# Fitting a Nanobody to RuvC, Swap by Swap

The target is the bacterial crossover junction endodeoxyribonuclease RuvC.

Target sequence: MRVLGIDPGIARLGWGVILEVSGEVKPIAYGCFTTDKRFQDDQRLQKLFSQINKVIKKYQPEVLAIEDLFFAANAKTALQVGQARGIVLLAAALAGLKVNSYTPLKIKLSLVGYGRAEKYQVQQMVETLLRIKEKIKIDDTADALAVALTHCYLYKLEQKLK

Starting nanobody, numbered sequentially along the chain: QVQLQESGGGLVQAGGSLRLSCVASGRTEGIPVMVWFRQAPGKERKFVAAIRRRHTVYAESVKGRFTISRDNAKNTVHLQMNSLKPEDTAVYYCHSVDLLTEEQYWGKGTQVTVSS

Predicted starting complex, target first:
Amino acid sequence: MRVLGIDPGIARLGWGVILEVSGEVKPIAYGCFTTDKRFQDDQRLQKLFSQINKVIKKYQPEVLAIEDLFFAANAKTALQVGQARGIVLLAAALAGLKVNSYTPLKIKLSLVGYGRAEKYQVQQMVETLLRIKEKIKIDDTADALAVALTHCYLYKLEQKLK
Amino acid sequence: QVQLQESGGGLVQAGGSLRLSCVASGRTEGIPVMVWFRQAPGKERKFVAAIRRRHTVYAESVKGRFTISRDNAKNTVHLQMNSLKPEDTAVYYCHSVDLLTEEQYWGKGTQVTVSS
Repeated sequence: MRVLGIDPGIARLGWGVILEVSGEVKPIAYGCFTTDKRFQDDQRLQKLFSQINKVIKKYQPEVLAIEDLFFAANAKTALQVGQARGIVLLAAALAGLKVNSYTPLKIKLSLVGYGRAEKYQVQQMVETLLRIKEKIKIDDTADALAVALTHCYLYKLEQKLK
Repeated sequence: QVQLQESGGGLVQAGGSLRLSCVASGRTEGIPVMVWFRQAPGKERKFVAAIRRRHTVYAESVKGRFTISRDNAKNTVHLQMNSLKPEDTAVYYCHSVDLLTEEQYWGKGTQVTVSS
């Protein structure tokens, strides 16, 4: 099963594709898309949509795993994350991907085992589980891989417990 | 229901070692991660280490001194604590979460006291 993980945002959008076979996980590709803040939001979203479609075409994922929105005090940031999330969902629907959303709490519980896990702890577990030897420099990329891993483990657990 | 039982605590001199154990019983199929926490008097519980199969994460304060390991045949997780310091004095708790239900399980704790 190939899973595309996304950490949505307009300025930075983290992405990662993971292969899962019989409980074993491997990274296929990962990165972070950025947009130029000098452009209007519609142009930035169009760029992200194009980039996401290229990732889907190249790596042929079967599932999208995406982080749920968490509403913070900053309404402007929440709206921009929602816009980026919307174009990711549209790209997935057009490509026929199954979509799964996960809360930050679920991601932390799945990977580290407690809900107040720090970002560095989540990133360490991502690197260990995927056998990535070099530290992932961009938090958004690590977060995208984290949500993809969360899907892989919950899917396997659900199949096991049917 | 899952039940967690810690053991192996005690009094030890600074620089010494202890090995904690946590035995999990009951319906454990939904629990892929086992976690050690500790709580000093009057303070909040703090993360110590987690293990998922053979993959581990440690709090920075214990890296290089503590080792978490798992014996799946016995449903047991161990915490080997070396080079103990007075600052490691706390009640140590075993913790897990069922990923499907999000139910949390805690052991009763085991006291570790490190004297100067």

Every structure here is a computed model, and every verdict on binding comes from a predicted interface, not a laboratory measurement.

## Leu99Trp

Record for this variant, Leu99Trp in CDR3: it is predicted to underperform the baseline by a wide margin, so the starting design stays. In the baseline, Leu99 packs against the target's Leu109, Ser110, Leu154 and Leu157, while its backbone hydrogen-bonds to Lys106. With tryptophan, the model no longer places the nanobody reliably, so there are no new contacts to read. A likely reason is size: the larger aromatic side chain may not fit where leucine did.

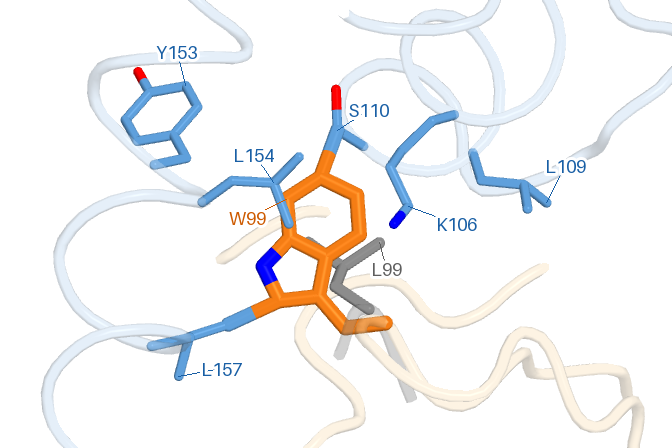
Leu99Trp in close-up, with the old side chain in gray, the new one in orange and target residues including Lys106, Leu109, Leu154 and Leu157 in blue. Only one of the repeated predictions is pictured each time, with dashes for its possible hydrogen bonds; the text follows the consensus of the predictions, so the two can differ.

## Glu29Asp, Arg52Tyr and Val97Ala

With Glu29Asp, Arg52Tyr and Val97Ala together, predicted binding comes out far weaker than for the baseline, which is kept. Glu29, in CDR1, only grazes the target's Leu157. Arg52, in CDR2, does more: its side chain hydrogen-bonds to the backbone of Ser110 and packs on Met125 and Tyr153. Val97, in CDR3, rests on Leu109. The variant has no trustworthy pose, and the three swaps can't be separated. Losing arginine's charged, hydrogen-bonding side chain may contribute, but that is only an inference.

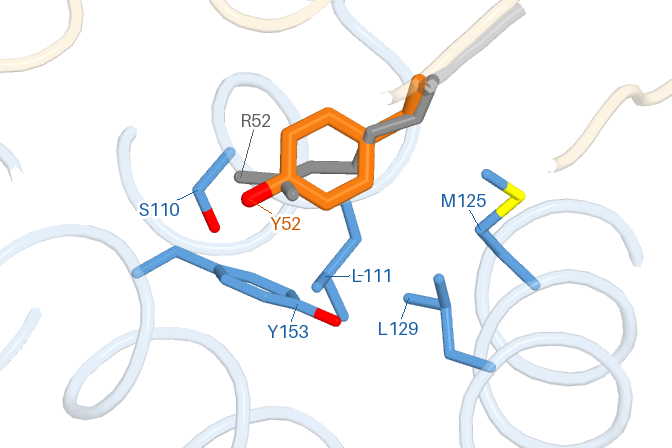
Arg52Tyr in close-up, with the target's Ser110, Leu111, Met125, Leu129 and Tyr153.

## Val57Ile

Logged: Val57Ile, in CDR2. Predicted affinity for the target improves, and this variant becomes the new baseline. Val57 packs on the target's Gln121 and Met125. Isoleucine keeps both contacts and adds Val112 and Gln124, while neighboring Ala50 lets go of Val112. The probable reason is simple: isoleucine is a slightly larger greasy side chain, so it can cover more of the surface without changing the chemistry.

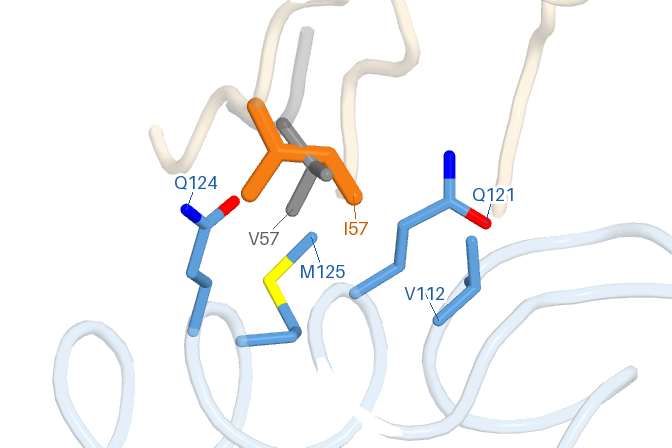
Val57Ile in close-up, with the target's Val112, Gln121, Gln124 and Met125.

## Gly30Ser and Leu99Arg

Following Gly30Ser and Leu99Arg, the nanobody's predicted affinity decreases sharply with the baseline as reference, and neither swap is carried forward. Gly30, in CDR1, has only a marginal touch on the target's Leu157. Leu99 still holds its packing against Leu109, Ser110, Leu154 and Leu157, plus the backbone hydrogen bond to Lys106. The model of the variant is too uncertain to show what replaces these. Arginine puts a positive charge among leucines and near Lys106, a plausible source of trouble, though the paired serine leaves the blame unproven.

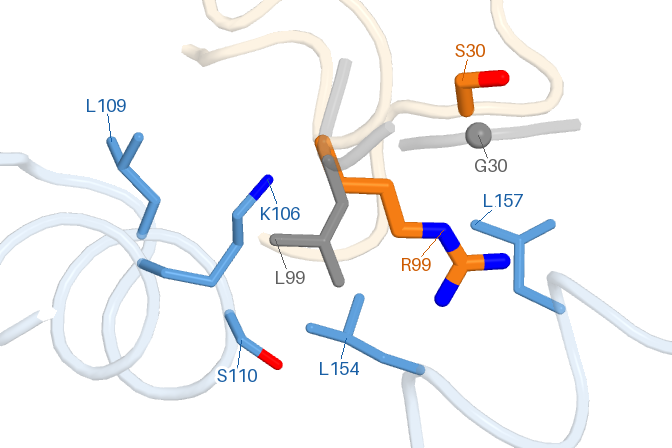
Leu99Arg and Gly30Ser in close-up, with the target's Lys106, Leu109, Ser110, Leu154 and Leu157.

## Val97Ala and Gln104Glu

If I had to sum up Val97Ala plus Gln104Glu in a word, it'd be "better", and by a large predicted margin; this is the new baseline. Both positions are in CDR3. Val97 packs on the target's Leu109, whereas Ala97 merely brushes Leu109 and Gly113. Gln104 has no lasting contact, but Glu104 packs on Leu109 and its side chain hydrogen-bonds to the backbone of Gly115.

Nearby, His95 gains a side-chain hydrogen bond to the backbone of Gly113 and packs on Tyr114, and Glu102 reaches Leu105. Ile57 loses Val112. The added polar contacts probably help, but the two swaps share the credit.

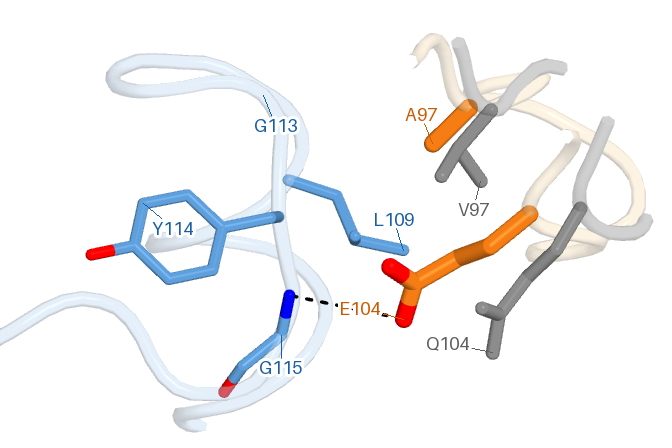
Val97Ala and Gln104Glu in close-up, with the target's Leu109, Gly113, Tyr114 and Gly115.

## Glu102Met

For the nanobody carrying Glu102Met, in CDR3, the predicted association with the target is disfavored relative to the baseline, which remains in place. Glu102 packs on the target's Leu105, Lys106 and Leu109 and forms a salt bridge with Lys106. Methionine keeps all three packing contacts but, having no charge, cannot keep the salt bridge. Ala97 picks up Leu109, while Leu99 loses its packing on Lys106. Since the packing at 102 survives, the missing charge pair is the likeliest explanation.

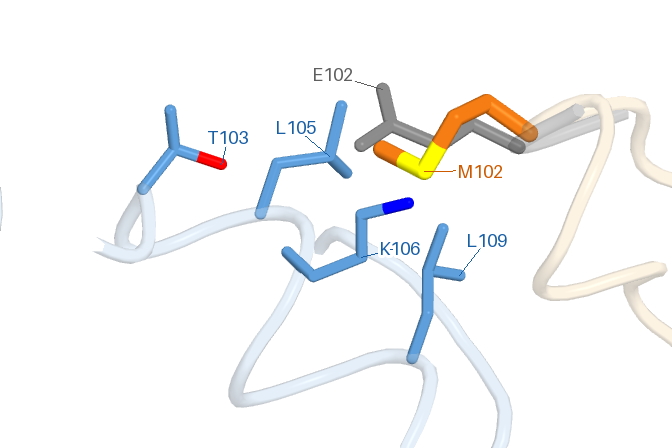
Glu102Met in close-up, with the target's Thr103, Leu105, Lys106 and Leu109.

## Ile57Lys, Glu102Gln and Glu104Asp

Record for this substitution set, Ile57Lys, Glu102Gln and Glu104Asp: it is predicted to underperform the baseline badly and is dropped. Three working positions change at once. Ile57 packs on the target's Gln121, Gln124 and Met125; Glu102 holds its salt bridge with Lys106; Glu104 packs on Leu109 and hydrogen-bonds to the backbone of Gly115. The variant yields no dependable pose. Glutamine's lack of charge would cost the salt bridge, which may be part of the problem, but the individual effects can't be untangled.

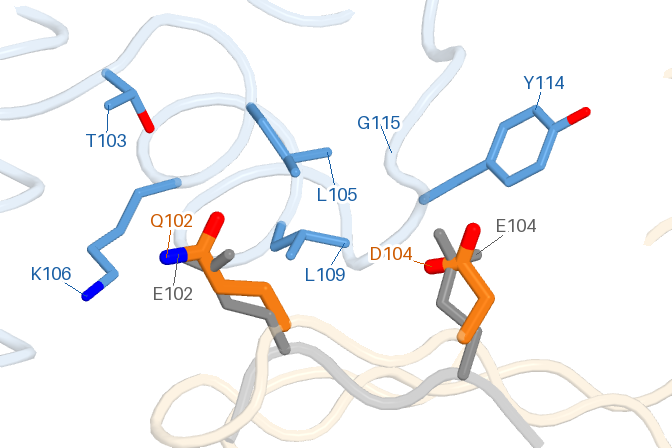
Glu102Gln and Glu104Asp in close-up, with the target's Lys106, Leu109, Tyr114 and Gly115 among the residues drawn.

## Glu29Pro, Gly30Leu and Leu99Met

With Glu29Pro, Gly30Leu and Leu99Met, predicted binding comes out weaker than for the baseline, which holds. In CDR1, Pro29 loses Glu29's faint touches on the target's Leu157 and Leu161, and Leu30 gains nothing beyond glycine's slight contact with Leu157. In CDR3, Met99 retains the backbone hydrogen bond to Lys106 and packing on Ser110 and Leu154, but gives up packing on Lys106, Leu109 and Leu157. Arg52 gains Met125, and Leu100 gains a backbone hydrogen bond to Lys106. The reduced packing at 99 probably matters, though three swaps moved together.

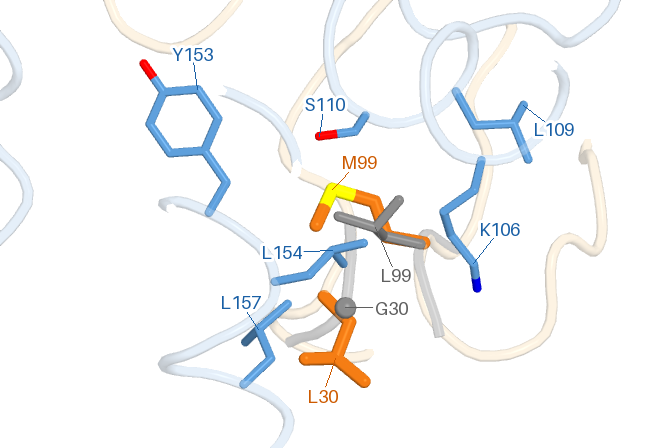
Leu99Met and Gly30Leu in close-up, with the target's Lys106, Leu109, Ser110, Tyr153, Leu154 and Leu157.

## Arg54Ala and Leu99Arg

Logged: Arg54Ala and Leu99Arg. Predicted affinity for the target worsens greatly, and the baseline stands. Arg54, in CDR2, forms a salt bridge with the target's Glu24 but also sits near the like-charged Arg131; Ala54 has no steady contact. Arg99 keeps the backbone hydrogen bond to Lys106, yet its packing shrinks to Leu154. Arg52 gains Met125 and Leu100 gains a backbone hydrogen bond to Lys106. A charged side chain seems a poor substitute for leucine in this greasy patch, although the lost salt bridge may also count.

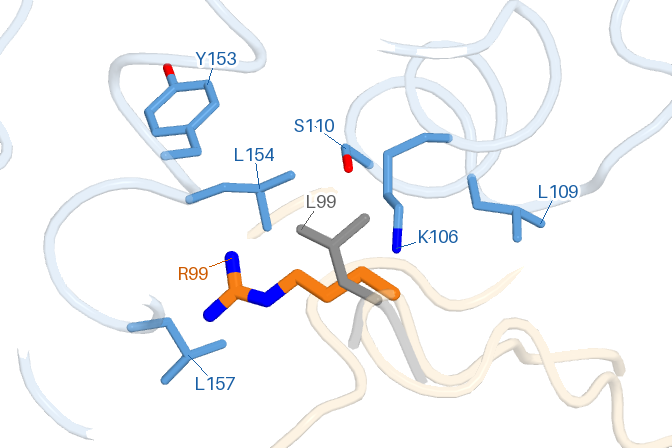
Leu99Arg in close-up, with the target's Lys106, Leu109, Ser110, Tyr153, Leu154 and Leu157.

## Met34Phe, His55Ala and Thr56Ala

Following Met34Phe, His55Ala and Thr56Ala, the nanobody's predicted affinity increases with the baseline as reference, and all three swaps are carried forward. Position 34, in CDR1, has no steady target contact before or after. In CDR2, Ala55 still packs on the target's Thr128 and Leu129, as His55 did, and Ala56 grazes Thr128 much like threonine. Arg52 gains Met125, while Arg54 loses both its salt bridge with Glu24 and its proximity to Arg131. These mixed changes don't clearly explain the gain, and no single swap can claim it.

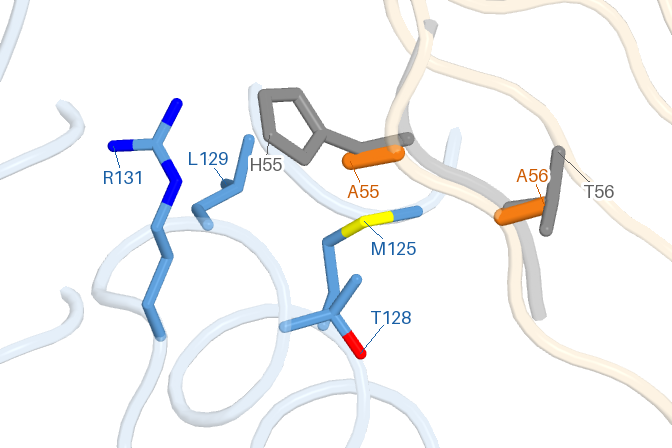
His55Ala and Thr56Ala in close-up, with the target's Met125, Thr128, Leu129 and Arg131.

## Ala50Trp

If I had to sum up Ala50Trp in a word, it'd be "worse", and the predicted drop is large; the baseline is unchanged. Ala50, in CDR2, lightly touches the target's Val112 and Met125. Trp50 makes far more contact, packing on Met125 and Leu129 and hydrogen-bonding through its side chain to the backbone of Leu111. Ile57, Glu104 and Trp106 gain contacts too. But Val33 loses Val112, and Phe47 loses Tyr114 and Gln121. The bulky ring system may be disturbing a fit that relied on a small residue.

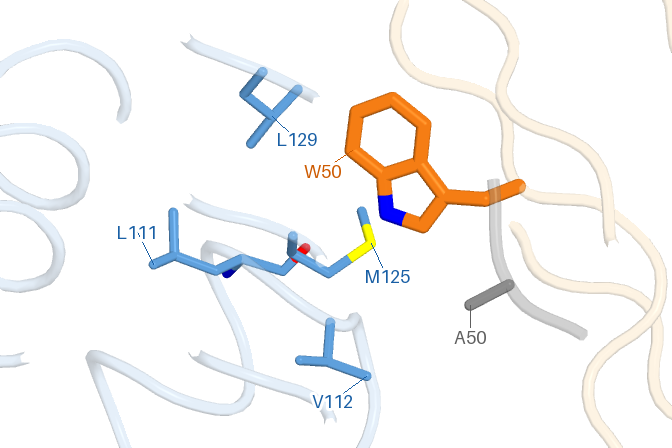
Ala50Trp in close-up, with the target's Leu111, Val112, Met125 and Leu129.

## Ile57Leu

For the nanobody carrying Ile57Leu, the predicted association with the target is on par with the baseline, so the swap is not adopted. Leu57 packs on the same target residues as Ile57: Gln121, Gln124 and Met125. The one listed loss is elsewhere, where Leu100 no longer packs on Leu161. Leucine and isoleucine are equally greasy and equal in size, which fits the near-tie.

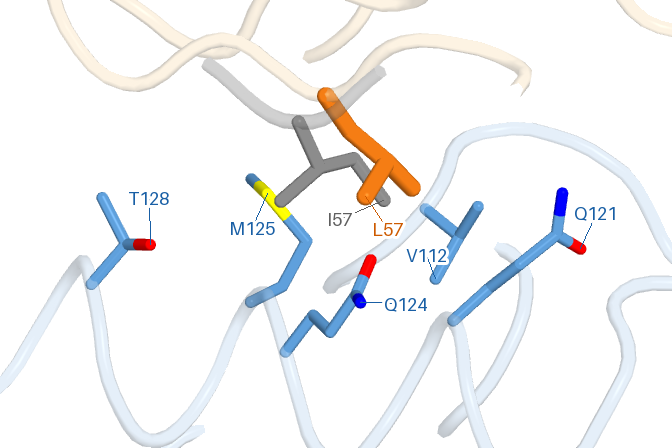
Ile57Leu in close-up, with the target's Val112, Gln121, Gln124, Met125 and Thr128.

## Leu100Ile

Record for Leu100Ile, in CDR3: it is predicted to match the baseline, which stays. Leu100 packs on the target's Leu157 and Leu161; Ile100 keeps only Leu157. Arg53, in CDR2, also loses its salt bridge with Glu24. On contacts alone one might expect a penalty, so they don't explain the tie. The conserved greasy character at 100 may soften the change.

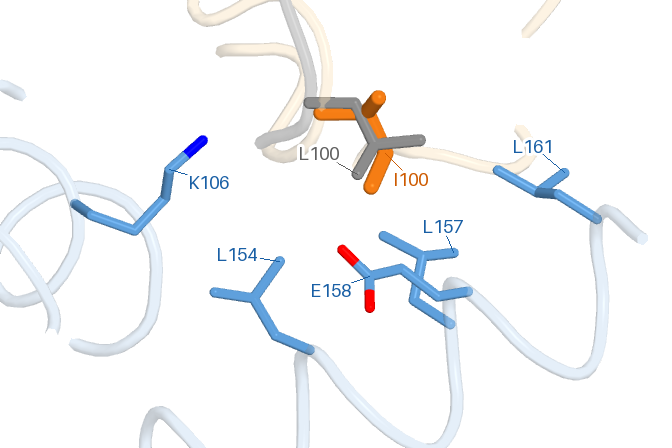
Leu100Ile in close-up, with the target's Lys106, Leu154, Leu157, Glu158 and Leu161.

## Pro32Tyr

With Pro32Tyr, in CDR1, predicted binding comes out about equal to the baseline, and proline is retained. Pro32 only skims the target's Leu109 and Ser110, while Tyr32 packs on Leu157. Glu104 regains its side-chain hydrogen bond to the backbone of Gly115, but Arg52 loses Met125 and Leu99 loses Lys106. Gains and losses may simply offset each other.

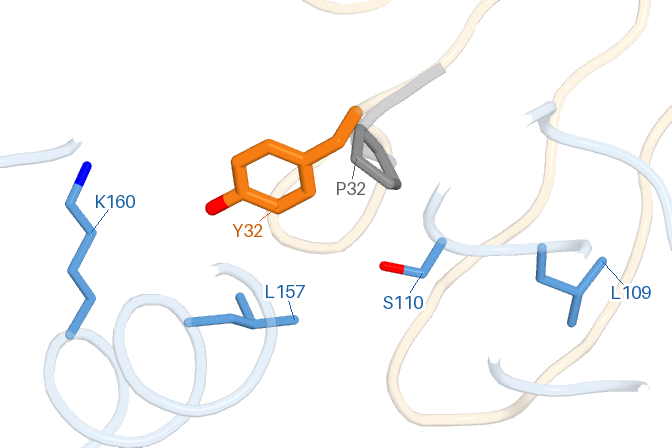
Pro32Tyr in close-up, with the target's Leu109, Ser110, Leu157 and Lys160.

## Ala55Glu

Logged: Ala55Glu. Predicted affinity for the target is maintained, and the baseline is not replaced. Glu55 packs on the target's Thr128 and Leu129, just as Ala55 does. Arg52, however, loses its side-chain hydrogen bond to the backbone of Ser110. The unchanged packing at 55 fits the similar result, but the contacts don't show what makes up for the lost bond.

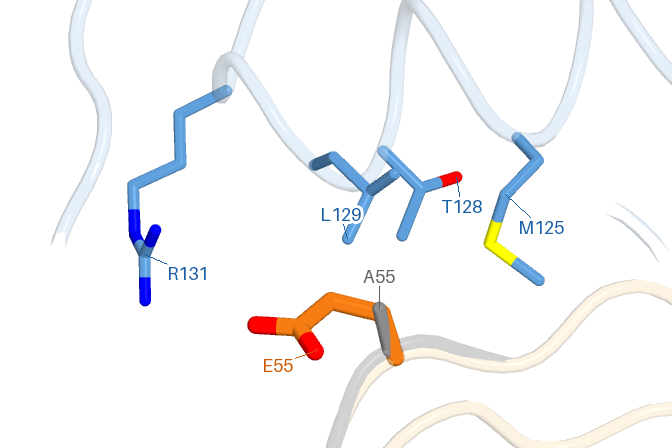
Ala55Glu in close-up, with the target's Met125, Thr128, Leu129 and Arg131.

## The best design

The overall best is the variant that brought in Met34Phe, His55Ala and Thr56Ala, on top of Val57Ile, Val97Ala and Gln104Glu. It is predicted to bind far better than the starting nanobody.

Final nanobody sequence: QVQLQESGGGLVQAGGSLRLSCVASGRTEGIPVFVWFRQAPGKERKFVAAIRRRAAIYAESVKGRFTISRDNAKNTVHLQMNSLKPEDTAVYYCHSADLLTEEEYWGKGTQVTVSS

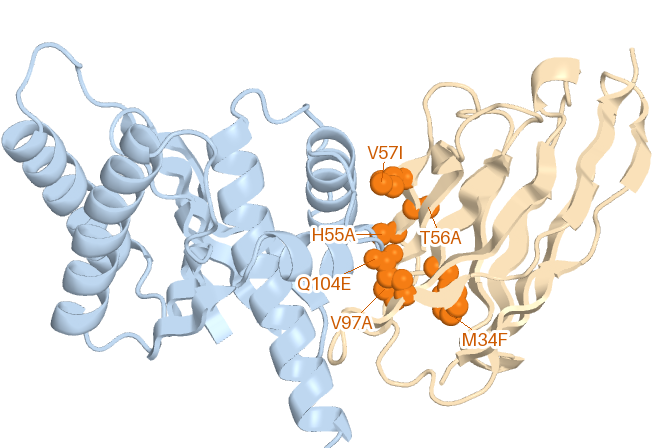
The whole final complex, with the target in pale blue, the nanobody in pale orange and the side chains that differ from the start as orange spheres.

## What this target wants from a binder

The predictions favor a greasy CDR3 tip set against the target's helices. Leucine at 99 is the side chain to keep: tryptophan alone is far worse, and every set containing arginine or methionine there also loses ground. Position 100 accepts leucine or isoleucine over Leu157.

Beside that patch, Lys106 calls for a negative charge. Glu102 supplies it, and methionine's weaker result supports keeping it. Glutamine also appears in a losing set, though with other changes.

In CDR2, position 57 suits a branched, greasy side chain against Gln121, Gln124 and Met125. Isoleucine improves on valine and leucine does as well; lysine is doubtful, having been tried only in a failing set. Position 50 should stay small, while 55 tolerates alanine or glutamate. Arg52 is worth keeping for its contacts with Ser110, Met125 and Tyr153, although its replacement was never tested alone.

Alanine at 97 with glutamate at 104 is favored as a pair, without showing which matters more. Above all, avoid bulk at 50 or 99 and be wary of positive charge at 99: extra contacts, as Ala50Trp shows, do not guarantee a better predicted fit.